The target is the minor curlin subunit: MGQVGTDNSARVRQEGSKLLSVISQEGGNNRAKVDQAGNYNFAYIEQTGNANDASISQSAYGNSAAIIQKGSGNKANITQYGTQKTAVVVQKQSHMAIRVTQR

The starting antibody Fv, with VH and VL each numbered sequentially: VH: QVQLQQSGAELARPGASVKLSCKATGYMFLFDFIQWVKQRPGQGMEWIGAIIPAFGYTRYTQKFKGKATLTADKSSSTAFMQLRSLASEDSAVYYCARQNYFDPNNSIAYWGQGTTLTVSS VL: QAVVTQESALTTSPGETVTLTCRSSTGAVTDDDDANWVQEKPDHLFTGLIGGTSNRSPGVPARFSGSLIGDKAALTITGAQTEDEAIYFCALSFNYRLVFGGGTKLTVL

Structure prediction before any mutation:
């Protein structure tokens, strides 16, 4: 039985200016998606483990979001519609799920 | 109120290393850039680099790659700059500053008081 | 590598309007360059005045305004005061890297 590959996926879409996204994936079958529109938005995703799913969607401007997942099968979604919002999600166990929406 | 408190003056020999500190109070340290700037007497400002402390994300001017290393300690809200292989041209005042980069204002509003480094033979 | 150029010195009088400029070697300055203005007073007292071209930092007097004029960033002091005598630095951002100008010494007589 050979070693299973990492098979991580990351997708970043940016429409606007002064948008920063940082994605760090360690382990296998982790999925990260960042959709940034507007200006001056920052997104950070850190996944350590397996089968974690993270999604950040930002619009308008001045928003900061971070998702940190350490475990397996975690799911997190941050959506920021307003301006100058900050959201941080930390999942250090497994099979946790959370959705954060800021207007 | 936002404050940046820098470490005290340093006297060093050529070839040594020094680690300068910048402690932040009065705001959430983790998500803004901490900028590092060099100023020699009678000269302008020279940008060294910046760090986002939460993630260790750094950018440097090409001249300072290999010379400067930026780190941060999240638990103490302190940013650090290590300068290695010190030479006389490294004698300067070094500033840390907070930039509200992810804010439409995005000003470099708050500055530390500076740390004077003297490299003498 | 980008070079940011400022007037080396300007002189004004109390009550006058003075404009400092900031030029980029890479082309016209735009809002994407995040023009910043920083004031240095004696004893290394640094204060950020303007960020994002035109946005005043908290507590900065309204006489300080930032703009784009032609192909340059500009800091305008409307009704200069004697305490405005200082060195003013412009900084532009290129791919998350800052470049400072040489600074303008403003004298208020």
């Amino acid at each position: 039985m050979g070693q299973v590959g990492t098979d991580n996926s990351a997708r970043v879409r940016q429409e606007g200016s002064k948008l920063l996204s940082v994605i760090s994936q360690e382990g296998g079958n982790n999925r990260a998606k960042v959709d940034q529109a507007g200006n001056y938005n920052f997104a950070y995703i850190e996944q350590t483990g397996n089968a974690n799913d993270a999604s950040i969607s930002q619009s308008a401007y001045g928003n900061s979001a971070a998702i940190i997942q350490k475990g397996s099968g975690n799911k997190a979604n941050i959506t920021q519609y307003g301006t100058q919002k900050t959201a941080v999600v930390v999942q250090k166990q497994s099979h946790m799920a959370i959705r954060v929406t800021q207007r | 109120q936002v404050q940046l408190q820098q470490s005290g003056a340093e006297l060093a020999r050529p070839g040594a290393s020094v680690k300068l500190s910048c402690k932040a109070t009065g705001y959430m340290f983790l998500f803004d850039f901490i900028q590092w700037v060099k100023q020699r007497p009678g000269q302008g400002m020279e940008w060294i680099g910046a760090i986002i402390p939460a993630f260790g994300y750094t950018r440097y001017t090409q001249k300072f790659k290999g010379k400067a290393t930026l780190t941060a300690d999240k638990s103490s809200s302190t940013a650090f700059m290590q300068l290695r292989s010190l030479a006389s041209e490294d004698s300067a005042v070094y500033y840390c500053a907070r930039q509200n980069y992810f804010d439409p204002n995005n000003s470099i509003a708050y500055w530390g008081q500076g740390t004077t480094l003297t490299v003498s033979s | 590598q980008a070079v940011v150029t400022q007037e080396s010195a300007l002189t004004t009088s109390p009550g006058e309007t003075v404009t400092l400029t900031c030029r980029s070697s890479t082309g016209a300055v735009t809002d994407d360059d995040d023009a910043n203005w920083v004031q240095e007073k004696p004893d290394h007292l640094f204060t950020g005045l303007i960020g994002g071209t035109s946005n005043r930092s908290p507590g900065v007097p309204a006489r300080f305004s930032g703009s784009l004029i032609g192909d340059k960033a500009a800091l305008t002091i409307t009704g200069a005061q004697t305490e405005d005598e200082a060195i003013y630095f412009c900084a532009l951002s290129f791919n998350y890297r800052l470049v400072f100008g040489g600074g303008t010494k403003l004298t208020v007589l």

All structures and binding effects described here come from computation, not from measurement.

Q: Would swapping the starting design for the VL Ser93Asp variant improve predicted binding?

A: Yes, an improvement is predicted, and this variant becomes the parent sequence. Serine and aspartate alike only graze target Lys18 from this CDR-L3 position. A negative charge near the lysine may supply electrostatic attraction even without close contact.

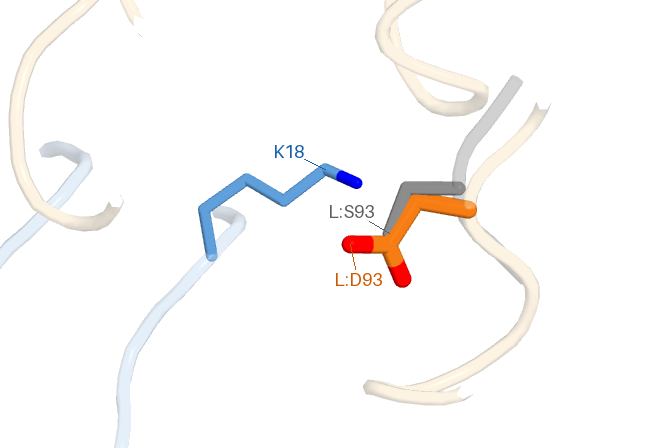
VL Ser93Asp beside target Lys18, with the old side chain gray, the new one orange and the target blue. Each close-up shows one of several predicted models, with close polar atoms joined by dashes; a bond that most other predictions lack is treated as absent in the text.

Q: Can the VH Asp103Thr variant out-bind the parent sequence in the model?

A: No, it roughly ties, so the aspartate stays. Both side chains hydrogen-bond from CDR-H3 to target Gln84, which suggests that this contact needs a polar group but not a charge.

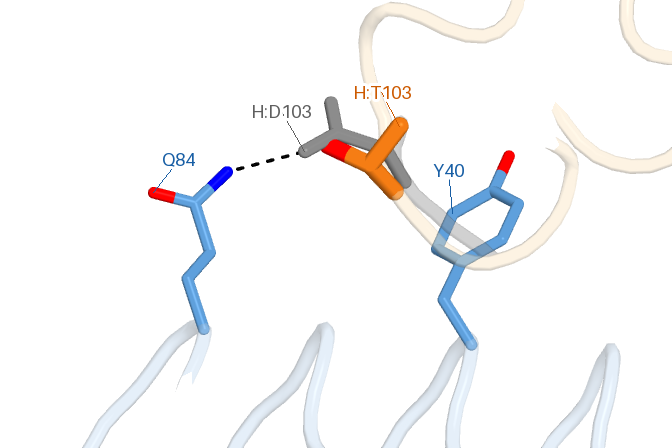
VH Asp103Thr with target Tyr40 and Gln84.

Q: Does VH Pro104Arg raise, lower or preserve predicted binding?

A: It lowers it, and the mutation is dropped. The CDR-H3 proline rests against target Tyr40 and Tyr61, whereas arginine keeps only Tyr61. VH Phe31 also loses its packing against target Phe42 and Ser64, so the cost may extend beyond the mutated loop.

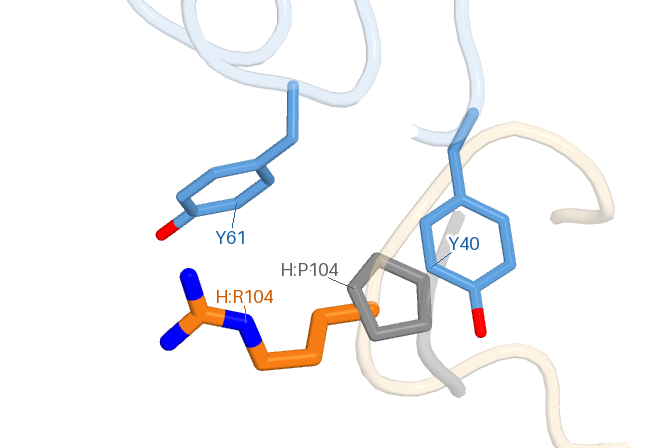
VH Pro104Arg with target Tyr40 and Tyr61.

Q: Would a variant combining VH Phe31Ala, Phe102Met and Asp103Phe improve on the parent sequence?

A: No, the prediction is a large setback, and the variant cannot be placed reliably on the target. In the parent, VH Phe31 in CDR-H1 lies against target Phe42, Ser64 and Thr86, VH Phe102 covers target Leu20, Tyr40 and Phe42, and VH Asp103 hydrogen-bonds to target Gln84. Removing those rings and the polar group together plausibly costs too much, but no single mutation can be blamed.

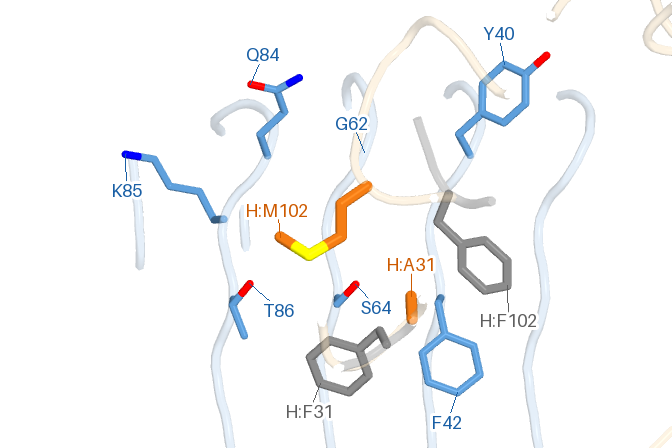
VH Phe102Met and Phe31Ala amid target residues including Tyr40, Phe42, Ser64 and Thr86.

Q: Is the VH Tyr101Pro variant expected to out-bind the parent sequence?

A: Yes, it is, and the mutation is carried forward. Neither residue makes much contact with target Tyr40, so the effect is probably indirect, perhaps through proline restricting the shape of CDR-H3. Elsewhere, VL Asp32 gains a hydrogen bond to target Ser17, and VL Tyr96 shifts its hydrogen bond from the backbone of target Leu19 to that of Lys18. VH Phe102 gives up its packing against target Tyr40.

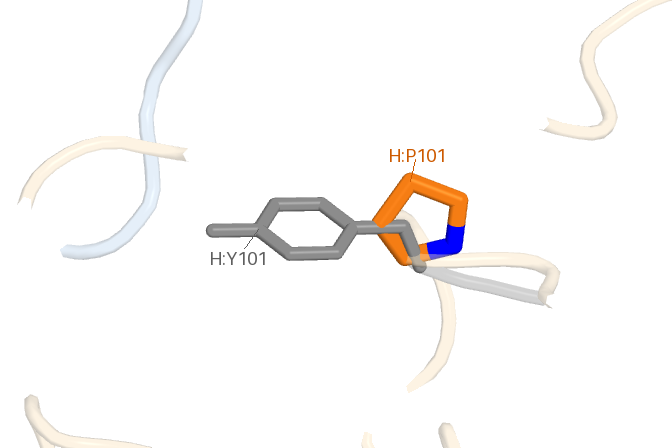
VH Tyr101Pro, with no target residue near enough to be drawn.

Q: Is VH Pro104Phe predicted to raise, lower or preserve binding?

A: It is predicted to lower it, so the proline remains. Like arginine earlier, phenylalanine keeps target Tyr61 but loses Tyr40. VH Phe102 regains contact with that tyrosine, apparently without making up the difference. Reaching both target tyrosines from VH 104 seems to matter more than having an aromatic ring there.

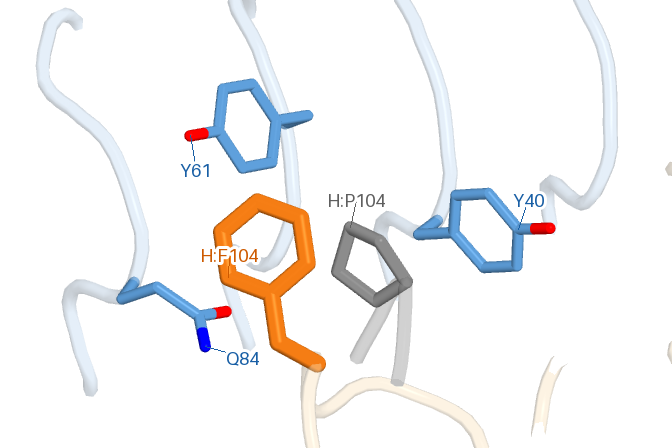
VH Pro104Phe with target Tyr40, Tyr61 and Gln84.

Q: Would replacing the parent sequence with the VL Tyr96Lys variant improve modelled binding?

A: No, it is a large setback, with no dependable model of the complex. The CDR-L3 tyrosine hydrogen-bonds to the backbone of target Lys18 and lies against Lys18 and Leu20. Lysine removes the ring and would bring a positive charge near the target's own lysine, and either change could hurt.

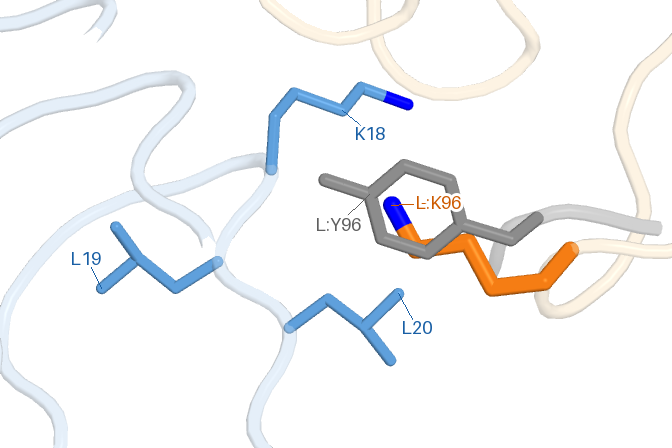
VL Tyr96Lys with target Lys18, Leu19 and Leu20.

Q: Can the VL Asp32Pro variant beat the parent sequence in predicted binding?

A: No, it falls short. Proline preserves the backbone hydrogen bond between this CDR-L1 position and target Lys18, but has no polar side chain to bond with target Ser17. That loss may explain the decline, which occurs even though VL Asp93 gains a backbone hydrogen bond with target Lys18.

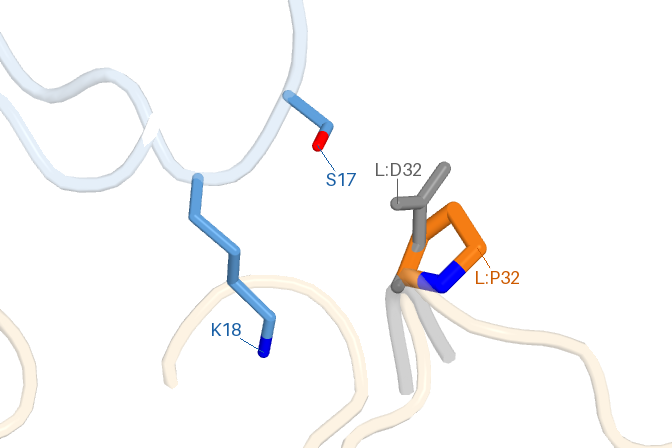
VL Asp32Pro with target Ser17 and Lys18.

Q: Does VL Tyr96Arg raise, lower or preserve computed affinity?

A: It lowers it sharply, and the binding geometry becomes uncertain. Arginine offers a flat, hydrogen-bonding group, but it is positively charged, like lysine. It is probably a poor substitute for a ring lying against target Lys18 and Leu20, and the parent keeps its tyrosine.

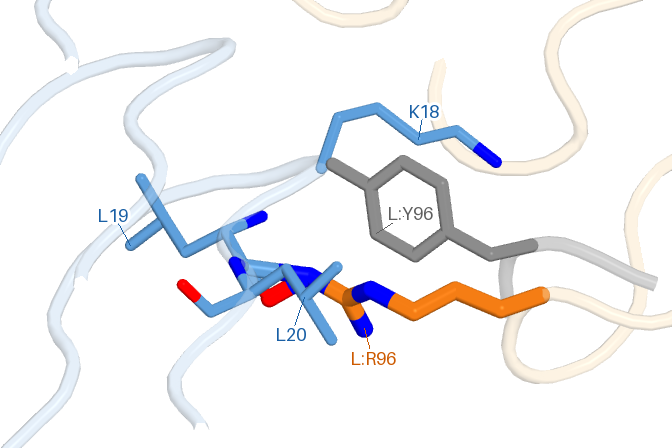
VL Tyr96Arg with target Lys18, Leu19 and Leu20.

Q: Would moving to the VH Phe31Tyr variant improve predicted binding over the parent sequence?

A: No, it is a setback. The phenylalanine now nestles among target Phe42, Ser64, Ala66, Thr86 and Val88, all on strands, while tyrosine retains only Val88. The added hydroxyl may not fit this snug site, or may be costly to bury there.

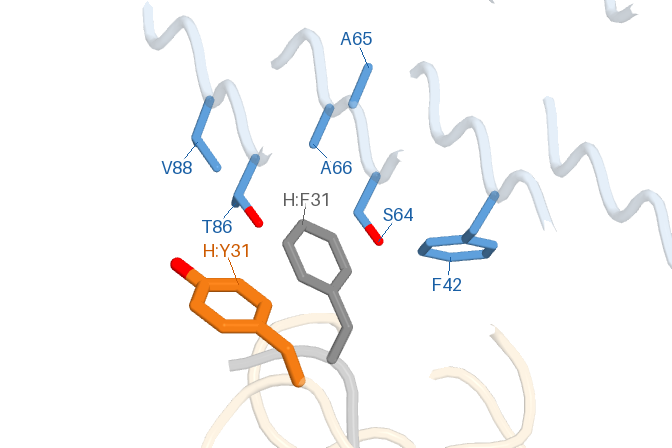
VH Phe31Tyr with target Phe42, Ser64, Ala65, Ala66, Thr86 and Val88.

Q: Can the VH Pro101Leu variant out-bind the parent sequence in the model?

A: No, it falls far short. Leucine, like proline, only brushes target Tyr40, yet VH Phe31 loses contact with target Ala66 and Thr86. With proline favored over both tyrosine and leucine, this position appears to act through loop shape, helping other residues sit well.

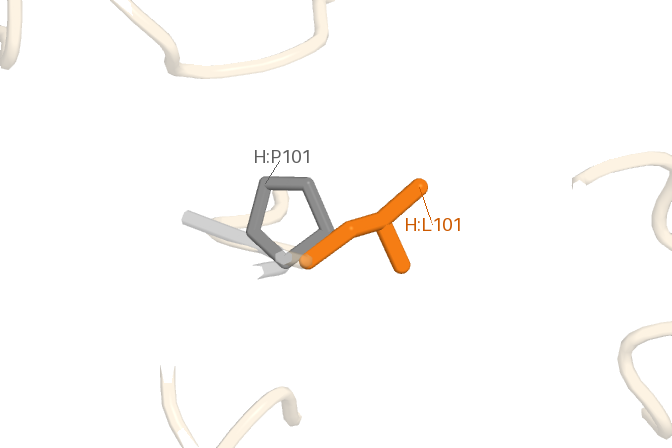
VH Pro101Leu, with no target residue in drawing range.

Q: Do VH Asp103Asn, VH Pro104Glu and VL Tyr96Glu together raise, lower or preserve predicted binding?

A: They lower it greatly, leaving no trustworthy bound structure. In the parent, VH Asp103 only skims target Tyr40 and Gln84, but VH Pro104 packs against target Tyr40 and Tyr61, and VL Tyr96 engages target Lys18 and Leu20. Trading those rings for charged glutamates is a plausible cause, though the mutations' effects cannot be separated.

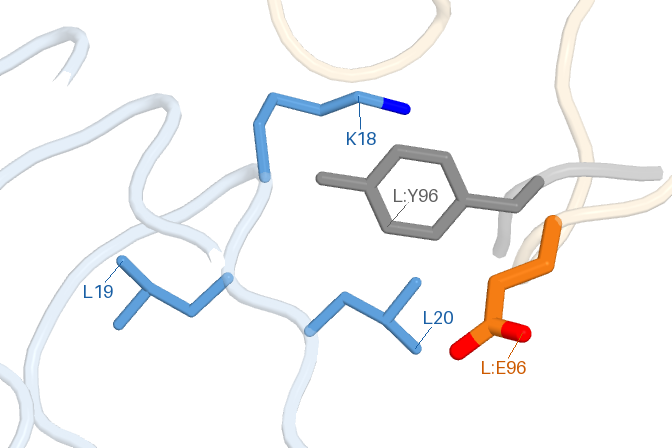
VL Tyr96Glu, overlaid on the parent's pose, with target Lys18, Leu19 and Leu20.

Q: Would swapping the present parent sequence for its VH Asp103Thr variant improve predicted binding?

A: Yes, it is an improvement, and threonine joins the parent sequence. The aspartate now has only marginal contact with target Tyr40 and Gln84, and threonine restores the hydrogen bond to Gln84. The same mutation tied before VH Pro101 was adopted, when aspartate still made that bond. A mutation's value can therefore depend on its neighbors.

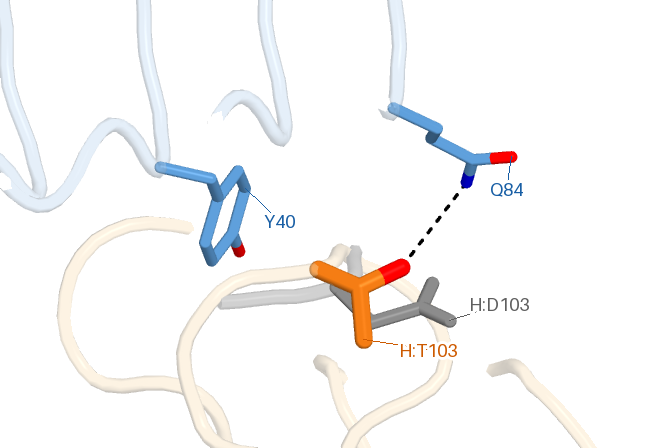
VH Asp103Thr beside target Tyr40 and Gln84.

Q: Is a variant with VH Met28Leu, Thr103Gly and Asn105Asp expected to out-bind the parent sequence?

A: No, it falls far short, and its placement on the target is unresolved. VH Met28 and Asn105 have no consistent target contact in the parent, while VH Thr103 bonds to target Gln84. Glycine removes the hydroxyl and may loosen CDR-H3, but the other mutations could contribute indirectly.

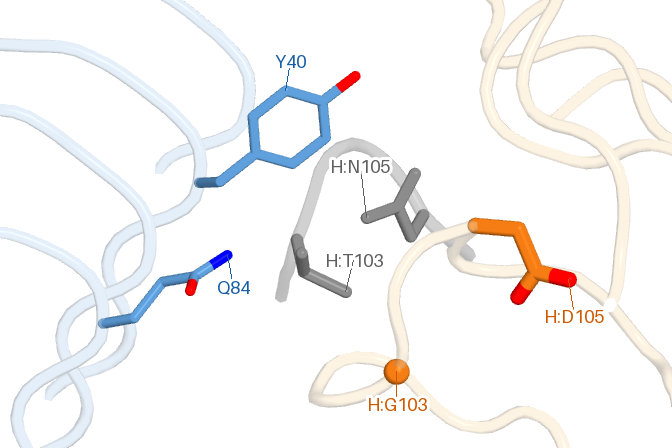
VH Thr103Gly and Asn105Asp, overlaid on the parent's pose, with target Tyr40 and Gln84.

Q: Does VH Thr103Phe raise, lower or preserve modelled binding?

A: It lowers it substantially, so threonine stays. Phenylalanine leans against target Gln84 but cannot replace the hydrogen bond, and renewed packing of VH Phe55 against target Phe42 does not rescue it. The glutamine's amide seems to prefer a small polar partner to a bulky hydrophobic one.

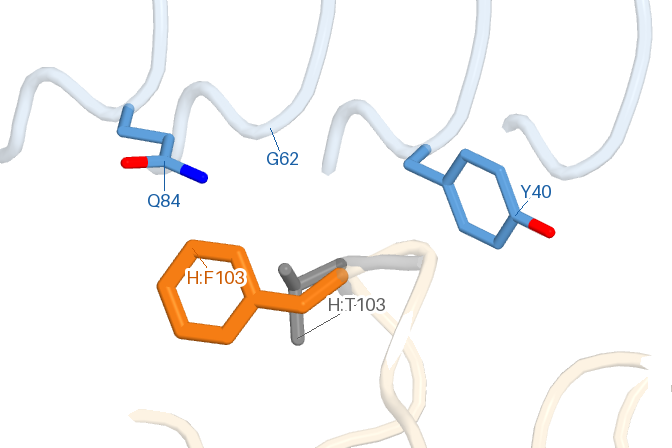
VH Thr103Phe with target Tyr40, Gly62 and Gln84.

Q: Would VL Tyr96Arg improve predicted binding now that the parent sequence carries VH Thr103?

A: No, it is a setback, though milder than before. Arginine keeps the hydrogen bond to the backbone of target Lys18 and packs against that residue, but loses the tyrosine's contact with target Leu20. This suggests that the hydrogen bond alone is not enough and that covering the leucine matters.

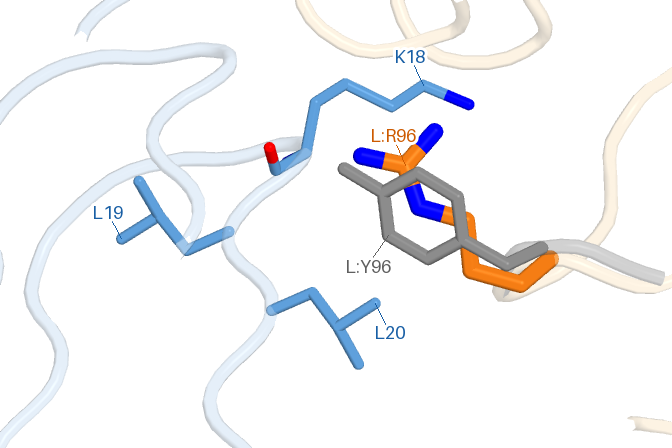
VL Tyr96Arg beside target Lys18, Leu19 and Leu20.

Q: Can a variant with VH Pro53Ile, Pro104Arg and Ser107Asn out-bind the parent sequence in the model?

A: Yes, it can, and all three mutations are kept. VH Arg104 now retains packing against target Tyr40, which it lost when tried alone in an earlier parent, and makes a backbone hydrogen bond with target Tyr61 in place of proline's packing. VH 53 in CDR-H2 and VH 107 in CDR-H3 make no lasting target contact before or after.

Elsewhere, VH Phe29 gains packing against target Thr86, VH Tyr57 against target Tyr44, and VH Thr103 adds a hydrogen bond to target Tyr61. The loops may have settled differently, but the gain cannot be assigned to any one mutation.

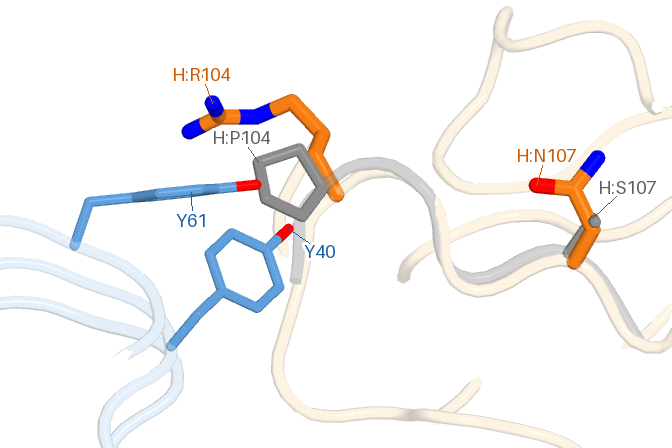
VH Pro104Arg and Ser107Asn with target Tyr40 and Tyr61.

The best design overall carries VL Ser93Asp with VH Pro53Ile, Tyr101Pro, Asp103Thr, Pro104Arg and Ser107Asn. It is predicted to bind far better than the starting design, and its interface is modelled with confidence.

Its sequence is: VH: QVQLQQSGAELARPGASVKLSCKATGYMFLFDFIQWVKQRPGQGMEWIGAIIIAFGYTRYTQKFKGKATLTADKSSSTAFMQLRSLASEDSAVYYCARQNPFTRNNNIAYWGQGTTLTVSS VL: QAVVTQESALTTSPGETVTLTCRSSTGAVTDDDDANWVQEKPDHLFTGLIGGTSNRSPGVPARFSGSLIGDKAALTITGAQTEDEAIYFCALDFNYRLVFGGGTKLTVL

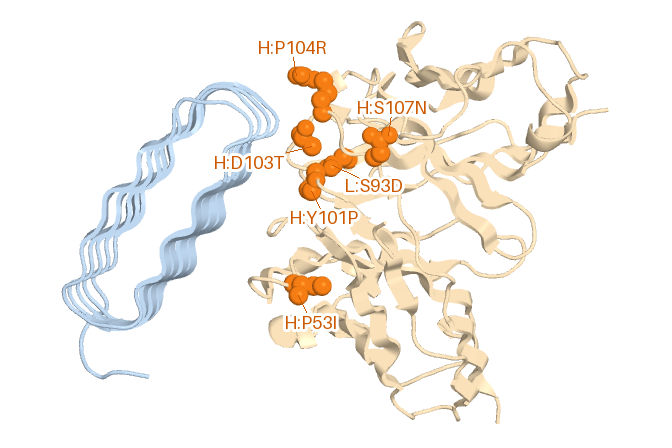
The whole final complex, with the target pale blue, the binder pale orange and the side chains that differ from the start as orange spheres.

Against this target, the predictions favor aromatic and other hydrophobic side chains across the strands. VH Phe31 sits among target Phe42, Ser64, Ala65, Ala66, Thr86 and Val88, and VH Phe102 covers target Leu20 and Phe42. VH Phe29, Ile52, Phe55 and Tyr57 extend this surface, although no variant tests them.

Around target Lys18, the models favor acidic partners: VL Asp34 and Asp93 form salt bridges to it, and VL Asp32 hydrogen-bonds to target Ser17. Tyrosine at VL 96 is preferred, pairing a hydrogen bond to the target Lys18 backbone with packing against target Leu20. In CDR-H3, the preference is for proline at VH 101, a small polar residue such as threonine at VH 103 to reach target Gln84, and a residue at VH 104 that engages both target Tyr40 and Tyr61.

The predictions disfavor a positive charge at VL 96, proline at VL 32, an added hydroxyl at VH 31, leucine at VH 101, and phenylalanine at VH 103 or 104. They favor threonine at VH 103 and arginine at VH 104 only in some backgrounds, so those choices are best judged together with the surrounding loops.